# Designing a minibinder against a fungal Kp4 domain protein

Target, a fungal killer toxin Kp4 domain-containing protein: MKTTLLLATAFLSGLGAAEVPAEKDVLRNCTPKLLYCGQVLLRIGNYFNQINDALRASGQPTDQGHINNGLFYCTGGSNGEIKFQTYCGGGCVDGGGGNSDHC

Starting minibinder, 93 residues: GLKSLSKKDLEKFFGGPNNKVMKALVEIAQKAVKENGNAEEALKAIKAGMQKYFEEDLKKDPEVKSEKERRARVKNAVESYGIDLDPFLKAAQ

Folding the sequences together gives this model.
């Protein structure tokens, strides 16, 4: 039987600090597991970059209409992490405090 | 020209009037394009109106605890809601 000793290279875990200094300017984290209109996210914090990134990752346009009326899922990260869910062609509706927004 | 942009054109740009913020932005933009014949002046008027709107709106927000936070959120809102306004207005000019 071959005995192969694989040295596990310790993966440097400096990655935890990557999101900390910048998210200071998110201003307010979204509530995990809720859906948000992009226009609501823009009012509560510095979500412009996250919205654009989420749209691009989903192959979506990044014009003002898609920014404002995209519906985004708040994943619960420390820096307002979101995923694109859908585009609300008829307009995205603010569901009020504590509730998911919707098309 | 700019003065011929309708309320519906502006609603389409902003993504509809489905809440009070979007309605306010459409009204601000409608006034600005009606009053200004060129894109640069209309853009300046829209940004000034947005600044005033969000200053007042966020002053009433009980979750905003400091003036520094309020100013930061106002600045972010003015910069973020109108990212495509300049090319939109220039195309309609």
């Amino acid at each position: 039987m071959k005995t192969t000793l694989l040295l596990a290279t310790a993966f440097l875990s400096g990655l935890g600090a990557a999101e900390v200094p910048a998210e200071k300017d998110v201003l307010r984290n979204c509530t995990p597991k809720l859906l948000y209109c992009g226009q609501v996210l823009l009012r509560i914090g510095n979500y412009f970059n996250q919205i654009n990134d989420a749209l691009r990752a989903s192959g979506q346009p990044t014009d003002q209409g898609h920014i404002n009326n995209g519906l985004f899922y708040c994943t619960g990260g420390s820096n307002g992490e979101i995923k694109f869910q859908t585009y609300c062609g008829g307009g995205c509706v603010d569901g009020g405090g504590g509730n998911s927004d919707h098309c | 020209g700019l003065k011929s942009l309708s309320k519906k054109d502006l609603e389409k740009f902003f993504g509809g009037p489905n809440n009070k913020v979007m309605k306010a932005l459409v009204e601000i933009a409608q006034k600005a394009v009606k009053e200004n014949g060129n894109a640069e002046e209309a853009l300046k008027a829209i940004k000034a109106g947005m600044q005033k709107y969000f200053e007042e709106d966020l002053k009433k927000d009980p979750e905003v605890k400091s003036e520094k936070e309020r100013r930061a959120r106002v600045k972010n809102a003015v910069e973020s809601y109108g990212i495509d306004l300049d090319p939109f207005l220039k195309a309609a000019q």

The target site combines nonpolar L27, L42 and F48, positively charged R28 and R43, and polar Q39, N46 and residues between T62 and N69. The binder faces it mainly with helix 4, assisted by its other helices and loops. Nothing here is measured: all structures and binding effects come from a model that predicts structure.

Each step makes one or more replacements in the reference, the best design so far.

## The arginines and their surroundings

Step 1 combines F14T, D57A and E69Y. Binder F14 makes a backbone hydrogen bond to target N68, D57 a salt bridge to target R43, and E69 grazes target L27. Computed binding goes down, and the model cannot place the binder reliably. Losing the salt bridge may contribute, but no replacement is isolated.

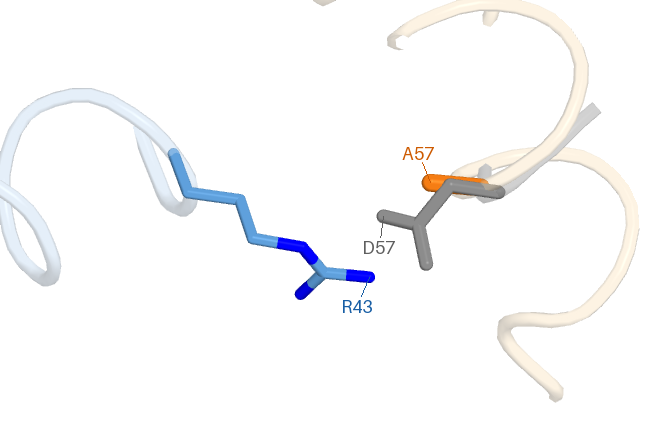
D57A beside target R43, overlaid on the reference pose, with the old side chain gray, the new orange and the target blue. Only one of the repeated predictions is pictured each time, with dashes for its possible hydrogen bonds; the description keeps to bonds found in a majority of the models.

Step 2, E63Q, changes a binder loop residue that rests against target R28 and pairs with its charge. This is predicted to impair binding. The pose becomes uncertain, and since glutamine keeps roughly the same size, the charge probably matters.

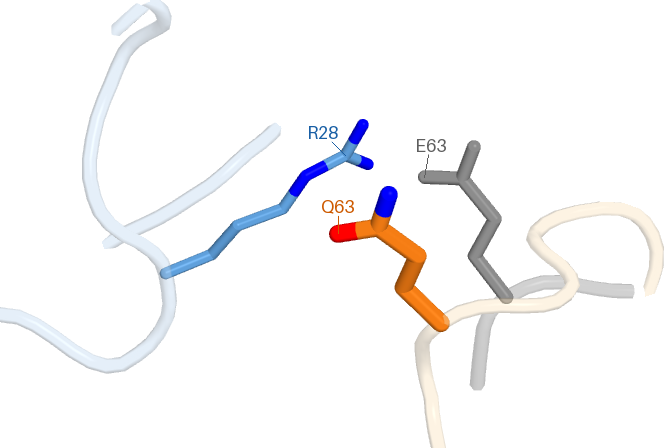
E63Q beside target R28.

Step 3 makes F14T, R73Y and D84H. Binder F14 bonds to target N68. R73 touches target L27 and I44 and bonds to the R43 backbone, close to both target arginines, while D84 meets target D63 and Q64. Predicted binding is reduced, with no dependable pose. Any relief of charge repulsion seems outweighed by other losses.

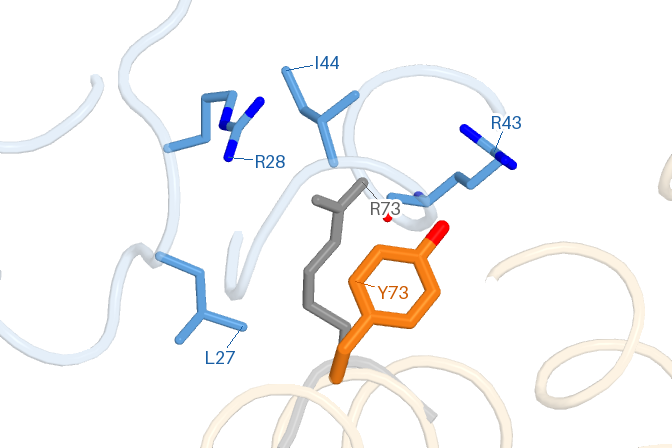
R73Y overlaid on the reference pose, with target L27, R28, R43 and I44.

## The surface around target L42 and F48

Step 4 brings V21M, S80N and D84Q. Binder V21 just reaches target R43, S80 lies against target L42 and F48 with a backbone bond to Q64, and D84 touches target D63 and bonds to the Q64 backbone.

Computed binding goes up sharply, and this becomes the reference. In a shifted pose, M21 contacts target Q39 and R43, N80 bonds to the target L42 backbone, and Q84 reaches target F48 and the T62 and Q64 backbones. Longer reach and removal of an acid beside target D63 may help, though the credit cannot be divided.

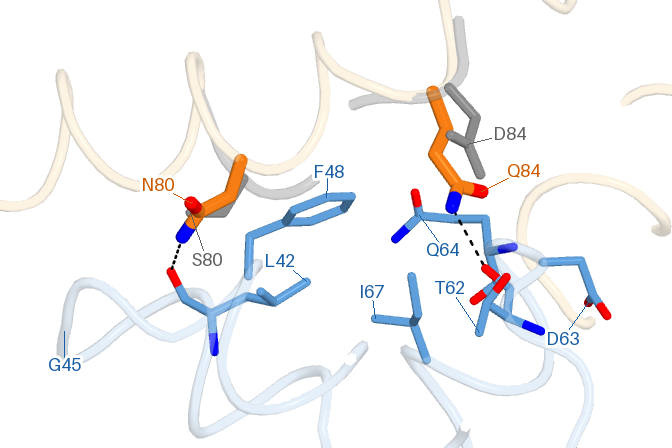
D84Q and S80N near target L42, F48 and T62 to Q64, with the old binder overlaid on the new pose.

Step 5 is A77L, at a helix 4 alanine that hardly reaches target L42. It is expected to enhance affinity greatly and joins the reference. L77 sits against target L42 and R43, probably filling space that a methyl group leaves empty. Binder L58 also now meets target R43, and N80 switches its hydrogen bond to target N46.

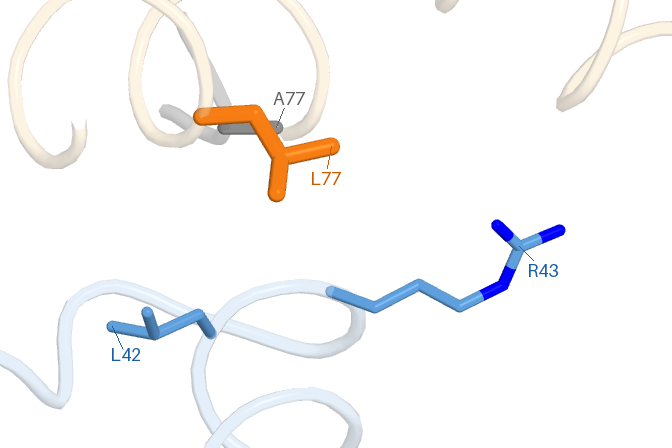
A77L beside target L42 and R43.

Step 6 tries M21Y, K65D and Y81S. Binder M21 touches target Q39, K65 brushes target R28, and Y81 lies across target L42, Q64 and N68, hydrogen bonding to the last. The variant is expected to be a much weaker binder. The pose shifts, Y21 meets target R43, and neither D65 nor S81 holds a lasting contact. Losing the broad ring at 81 is a plausible cause.

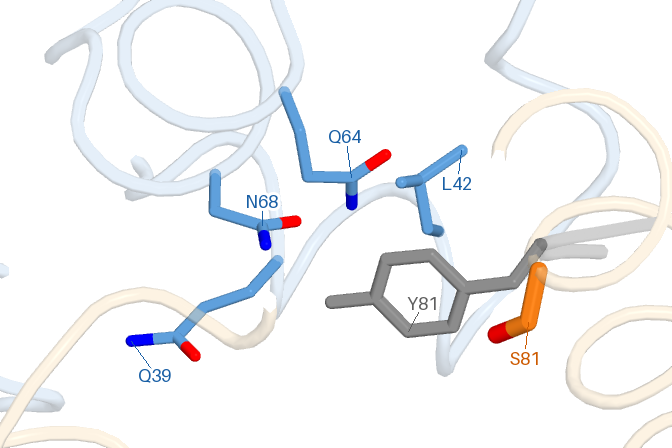
Y81S with target Q39, L42, Q64 and N68.

Step 7, Q84E, alters a binder glutamine that contacts target F48, Q64 and I67 and bonds to the T62 backbone. Predicted binding is essentially unchanged, and Q84 stays. E84 only skims the surface, so those contacts appear dispensable and an acid here tolerable.

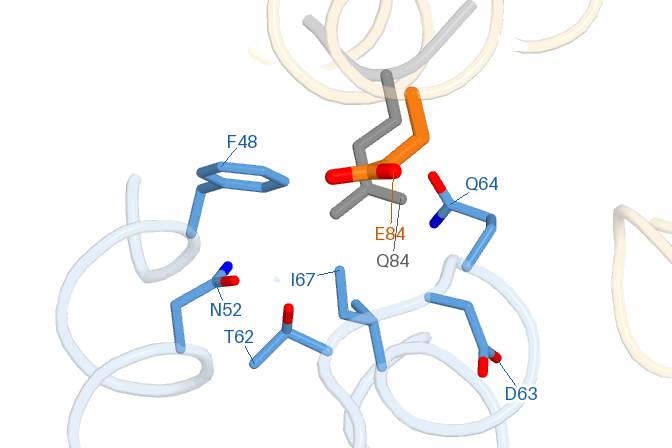
Q84E with target F48, T62, D63, Q64 and I67.

## The flanks at target R43 and Q64

Step 8, D61P, replaces a binder loop aspartate that forms a salt bridge with target R43. Computed binding goes down steeply. P61 scarcely reaches the arginine, and binder Y81 loses its packing against target L42 and N68. Both the missing charge and proline's restricted backbone could be responsible.

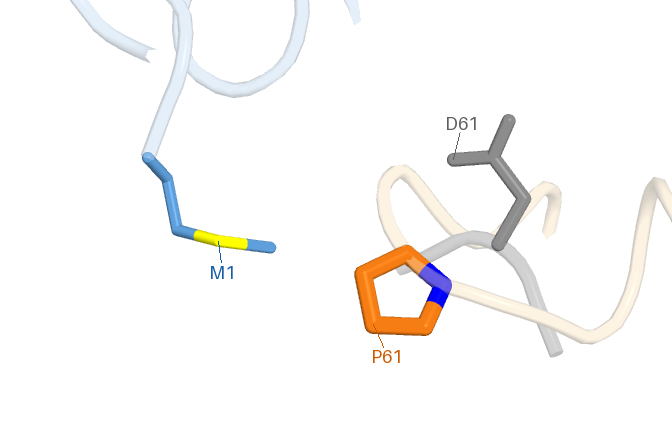
D61P with target M1, the old binder overlaid on the new pose.

Step 9 is F13M in helix 1. Binder F13 rests on target Q64 and shares a backbone hydrogen bond with target G65. The replacement is expected to reduce affinity. M13 makes only slight contact with Q64 and lacks that bond, suggesting that the ring helps position the backbone.

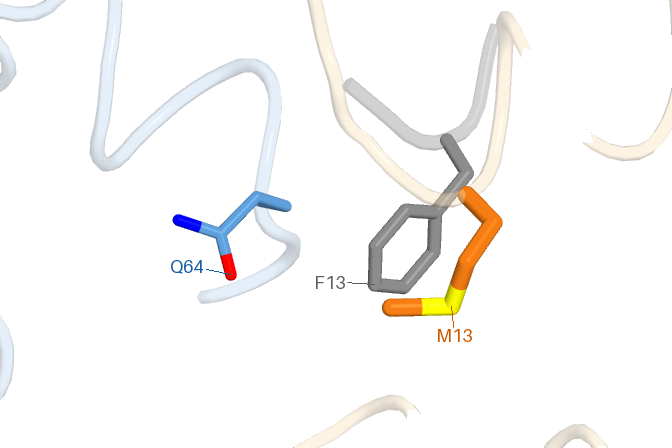
F13M beside target Q64.

Step 10 combines N19Y, A72H and L77Y. Binder N19 hydrogen bonds to target Q39, A72 touches target L27, and L77 meets target L42 and R43. Predicted binding is greatly reduced, and no reliable arrangement emerges. All three side chains grow, so crowding is a reasonable guess.

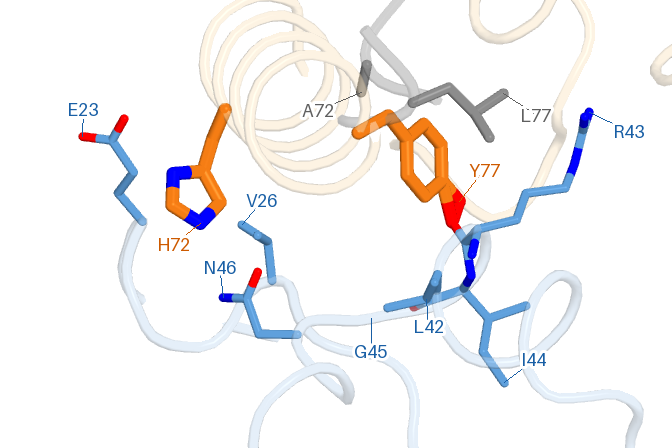
L77Y and A72H with target E23, V26 and L42 to N46.

Step 11 makes F13A, L77T and N80I. Binder F13 engages target Q64 and G65, L77 covers target L42 and R43, and N80 touches target L42 and F48 while bonding to N46. Together they are predicted to impair binding severely. Placement is uncertain, perhaps because two nonpolar side chains shrink as a hydrogen-bonding amide disappears.

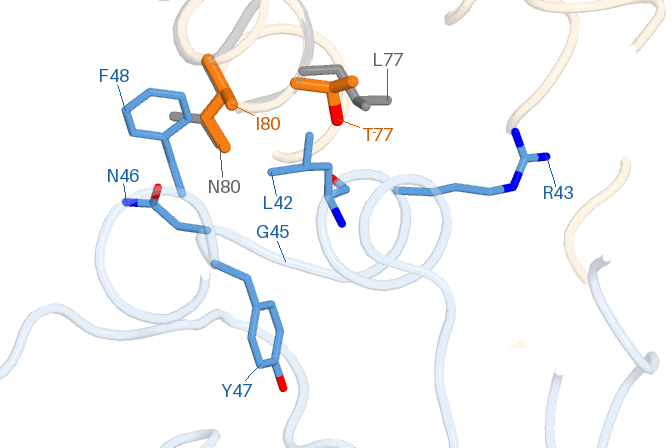
N80I and L77T overlaid on the reference pose, with target L42, R43, N46 and F48.

Step 12, F13L, again changes the binder ring beside target Q64 and G65. Computed binding drops a long way. L13 only grazes Q64, the G65 bond is absent, and binder N80 loses its bond to target N46. Hydrophobicity alone seems insufficient, though the contacts do not clearly explain why leucine fares worse than methionine.

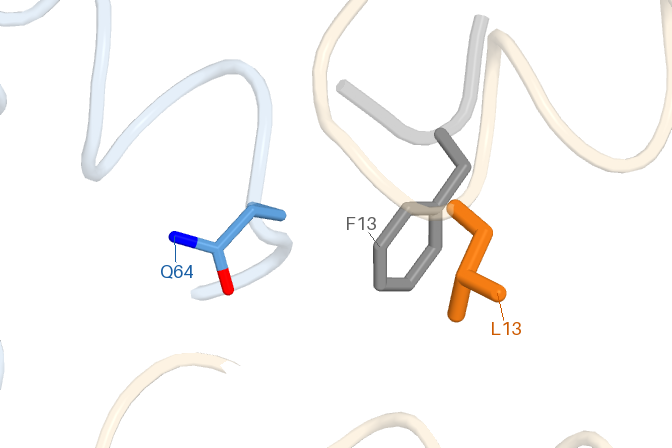
F13L beside target Q64.

## The asparagines: target N68, N69 and N46

Step 13 introduces F14L, M22S and F88I. Binder F14 bonds through its backbone to target N68, M22 leans on that same residue, and F88 has no persistent target contact. A far weaker binder is expected, and its pose is unresolved. The phenylalanines may support the binder's own fold, but their effects cannot be separated from that of M22S.

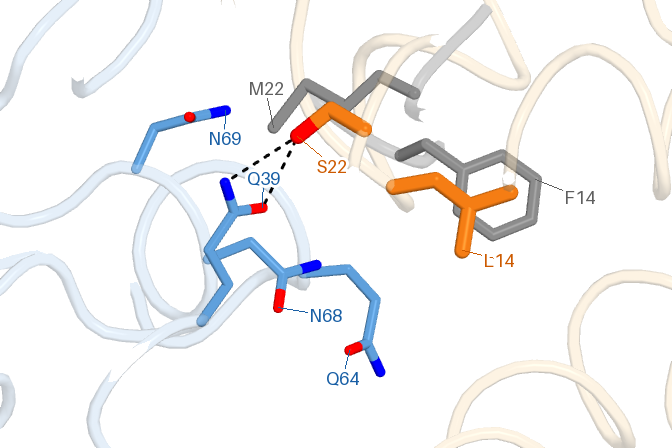
F14L and M22S with target Q39, Q64, N68 and N69.

Step 14 tries G15D, E63K and Q84R. Binder G15 makes a backbone bond to target N69, E63 now only brushes target R28, and Q84 contacts target F48, T62, Q64 and I67. Predicted binding is strongly reduced. D15 keeps its bond but approaches target D63, K63 contacts target R28, and R84 meets target T62 and D63. Binder F13 loses its contacts, possibly because repulsion at D15 displaces the neighbouring backbone.

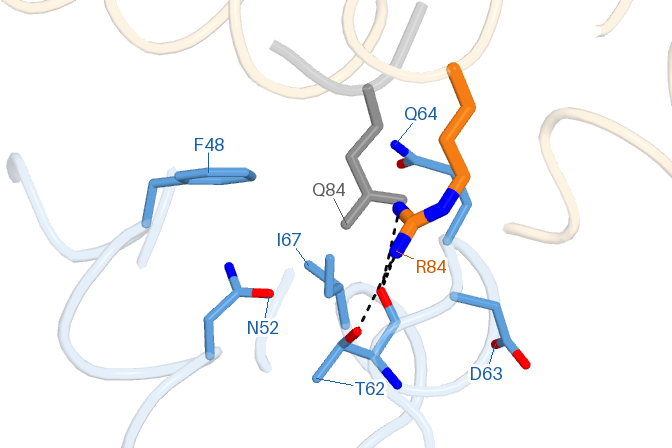
Q84R with target F48, T62, D63, Q64 and I67.

Step 15 combines F13M, M21Y and N76M. Binder F13 meets target Q64 and G65, M21 touches target Q39, and N76 rests against target N46. This is expected to reduce affinity substantially, and the model settles on no trustworthy pose. F13M is unfavorable alone, and the others probably add to the cost.

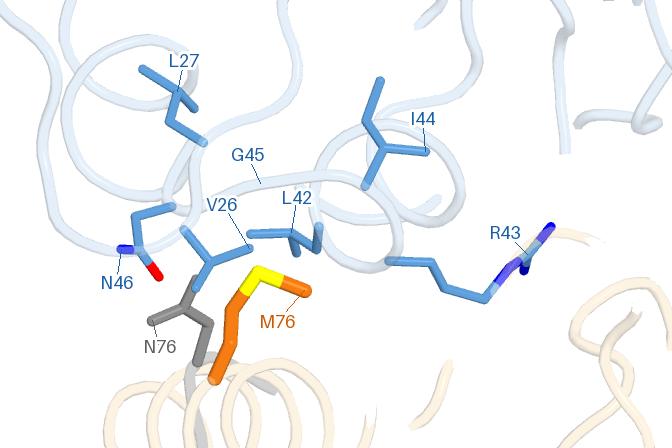
N76M with target V26, L27 and L42 to N46.

Step 16 makes G15D, D57E and N76A. Binder G15 bonds to target N69, D57 pairs with target R43, and N76 contacts target N46. Computed binding falls sharply, leaving the placement in doubt. E57 keeps its charge and G15D recurs from step 14, which makes losing the glycine a suspect without isolating it.

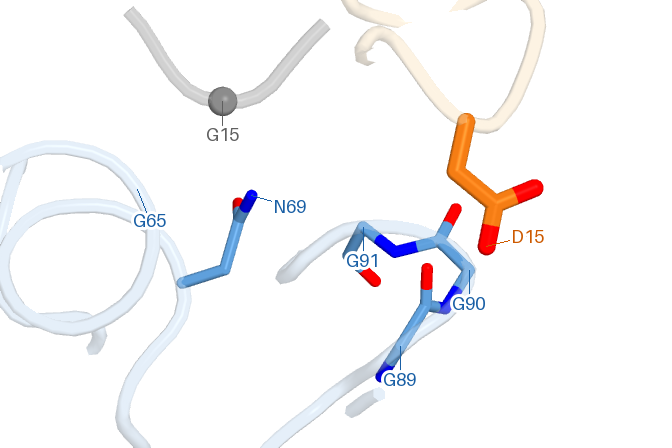
G15D overlaid on the reference pose, with target G65, N69 and G89 to G91.

Step 17, N80T, replaces the binder amide that touches target L42 and F48 and bonds to N46. It is predicted to impair binding. T80 keeps both nonpolar contacts but lacks the hydrogen bond, probably because it is too short. Binder N19, Y81 and Q84 also lose contacts with target Q39, L42 and F48, respectively.

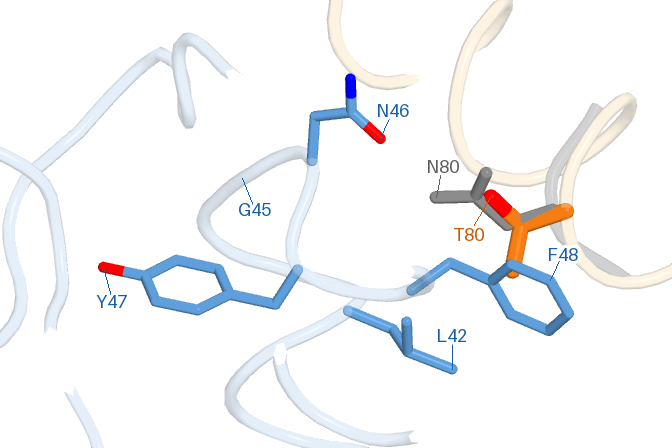
N80T with target L42 and G45 to F48.

## The whole interface

The best design is the reference from step 5, carrying V21M, A77L, S80N and D84Q. Its predicted binding is greatly improved over the start, and its interface is modelled with confidence.

Final sequence: GLKSLSKKDLEKFFGGPNNKMMKALVEIAQKAVKENGNAEEALKAIKAGMQKYFEEDLKKDPEVKSEKERRARVKNLVENYGIQLDPFLKAAQ

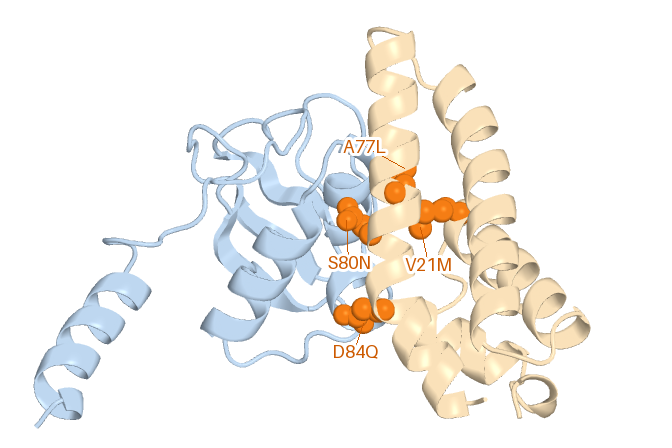
The final complex, with the target pale blue, the binder pale orange and side chains that differ from the start as orange spheres.

The predictions favor a helix 4 that covers target L42 and F48, with leucine at binder position 77 and a hydrogen-bonding asparagine at 80. They also favor an aromatic ring at binder 13 against target Q64 and an aspartate at binder 61 facing target R43. Single replacements support each of these choices. Support for binder Y81, M21, G15 and D57 comes only from combined replacements, while position 84 accepts glutamine or glutamate.

In the binder, the predictions argue against aliphatic residues at 13, proline at 61, threonine at 80 and, at least in the starting design, neutralizing E63. More tentatively, they discourage shrinking Y81, putting a bulky ring at 77, or placing an acid at 15 near target D63.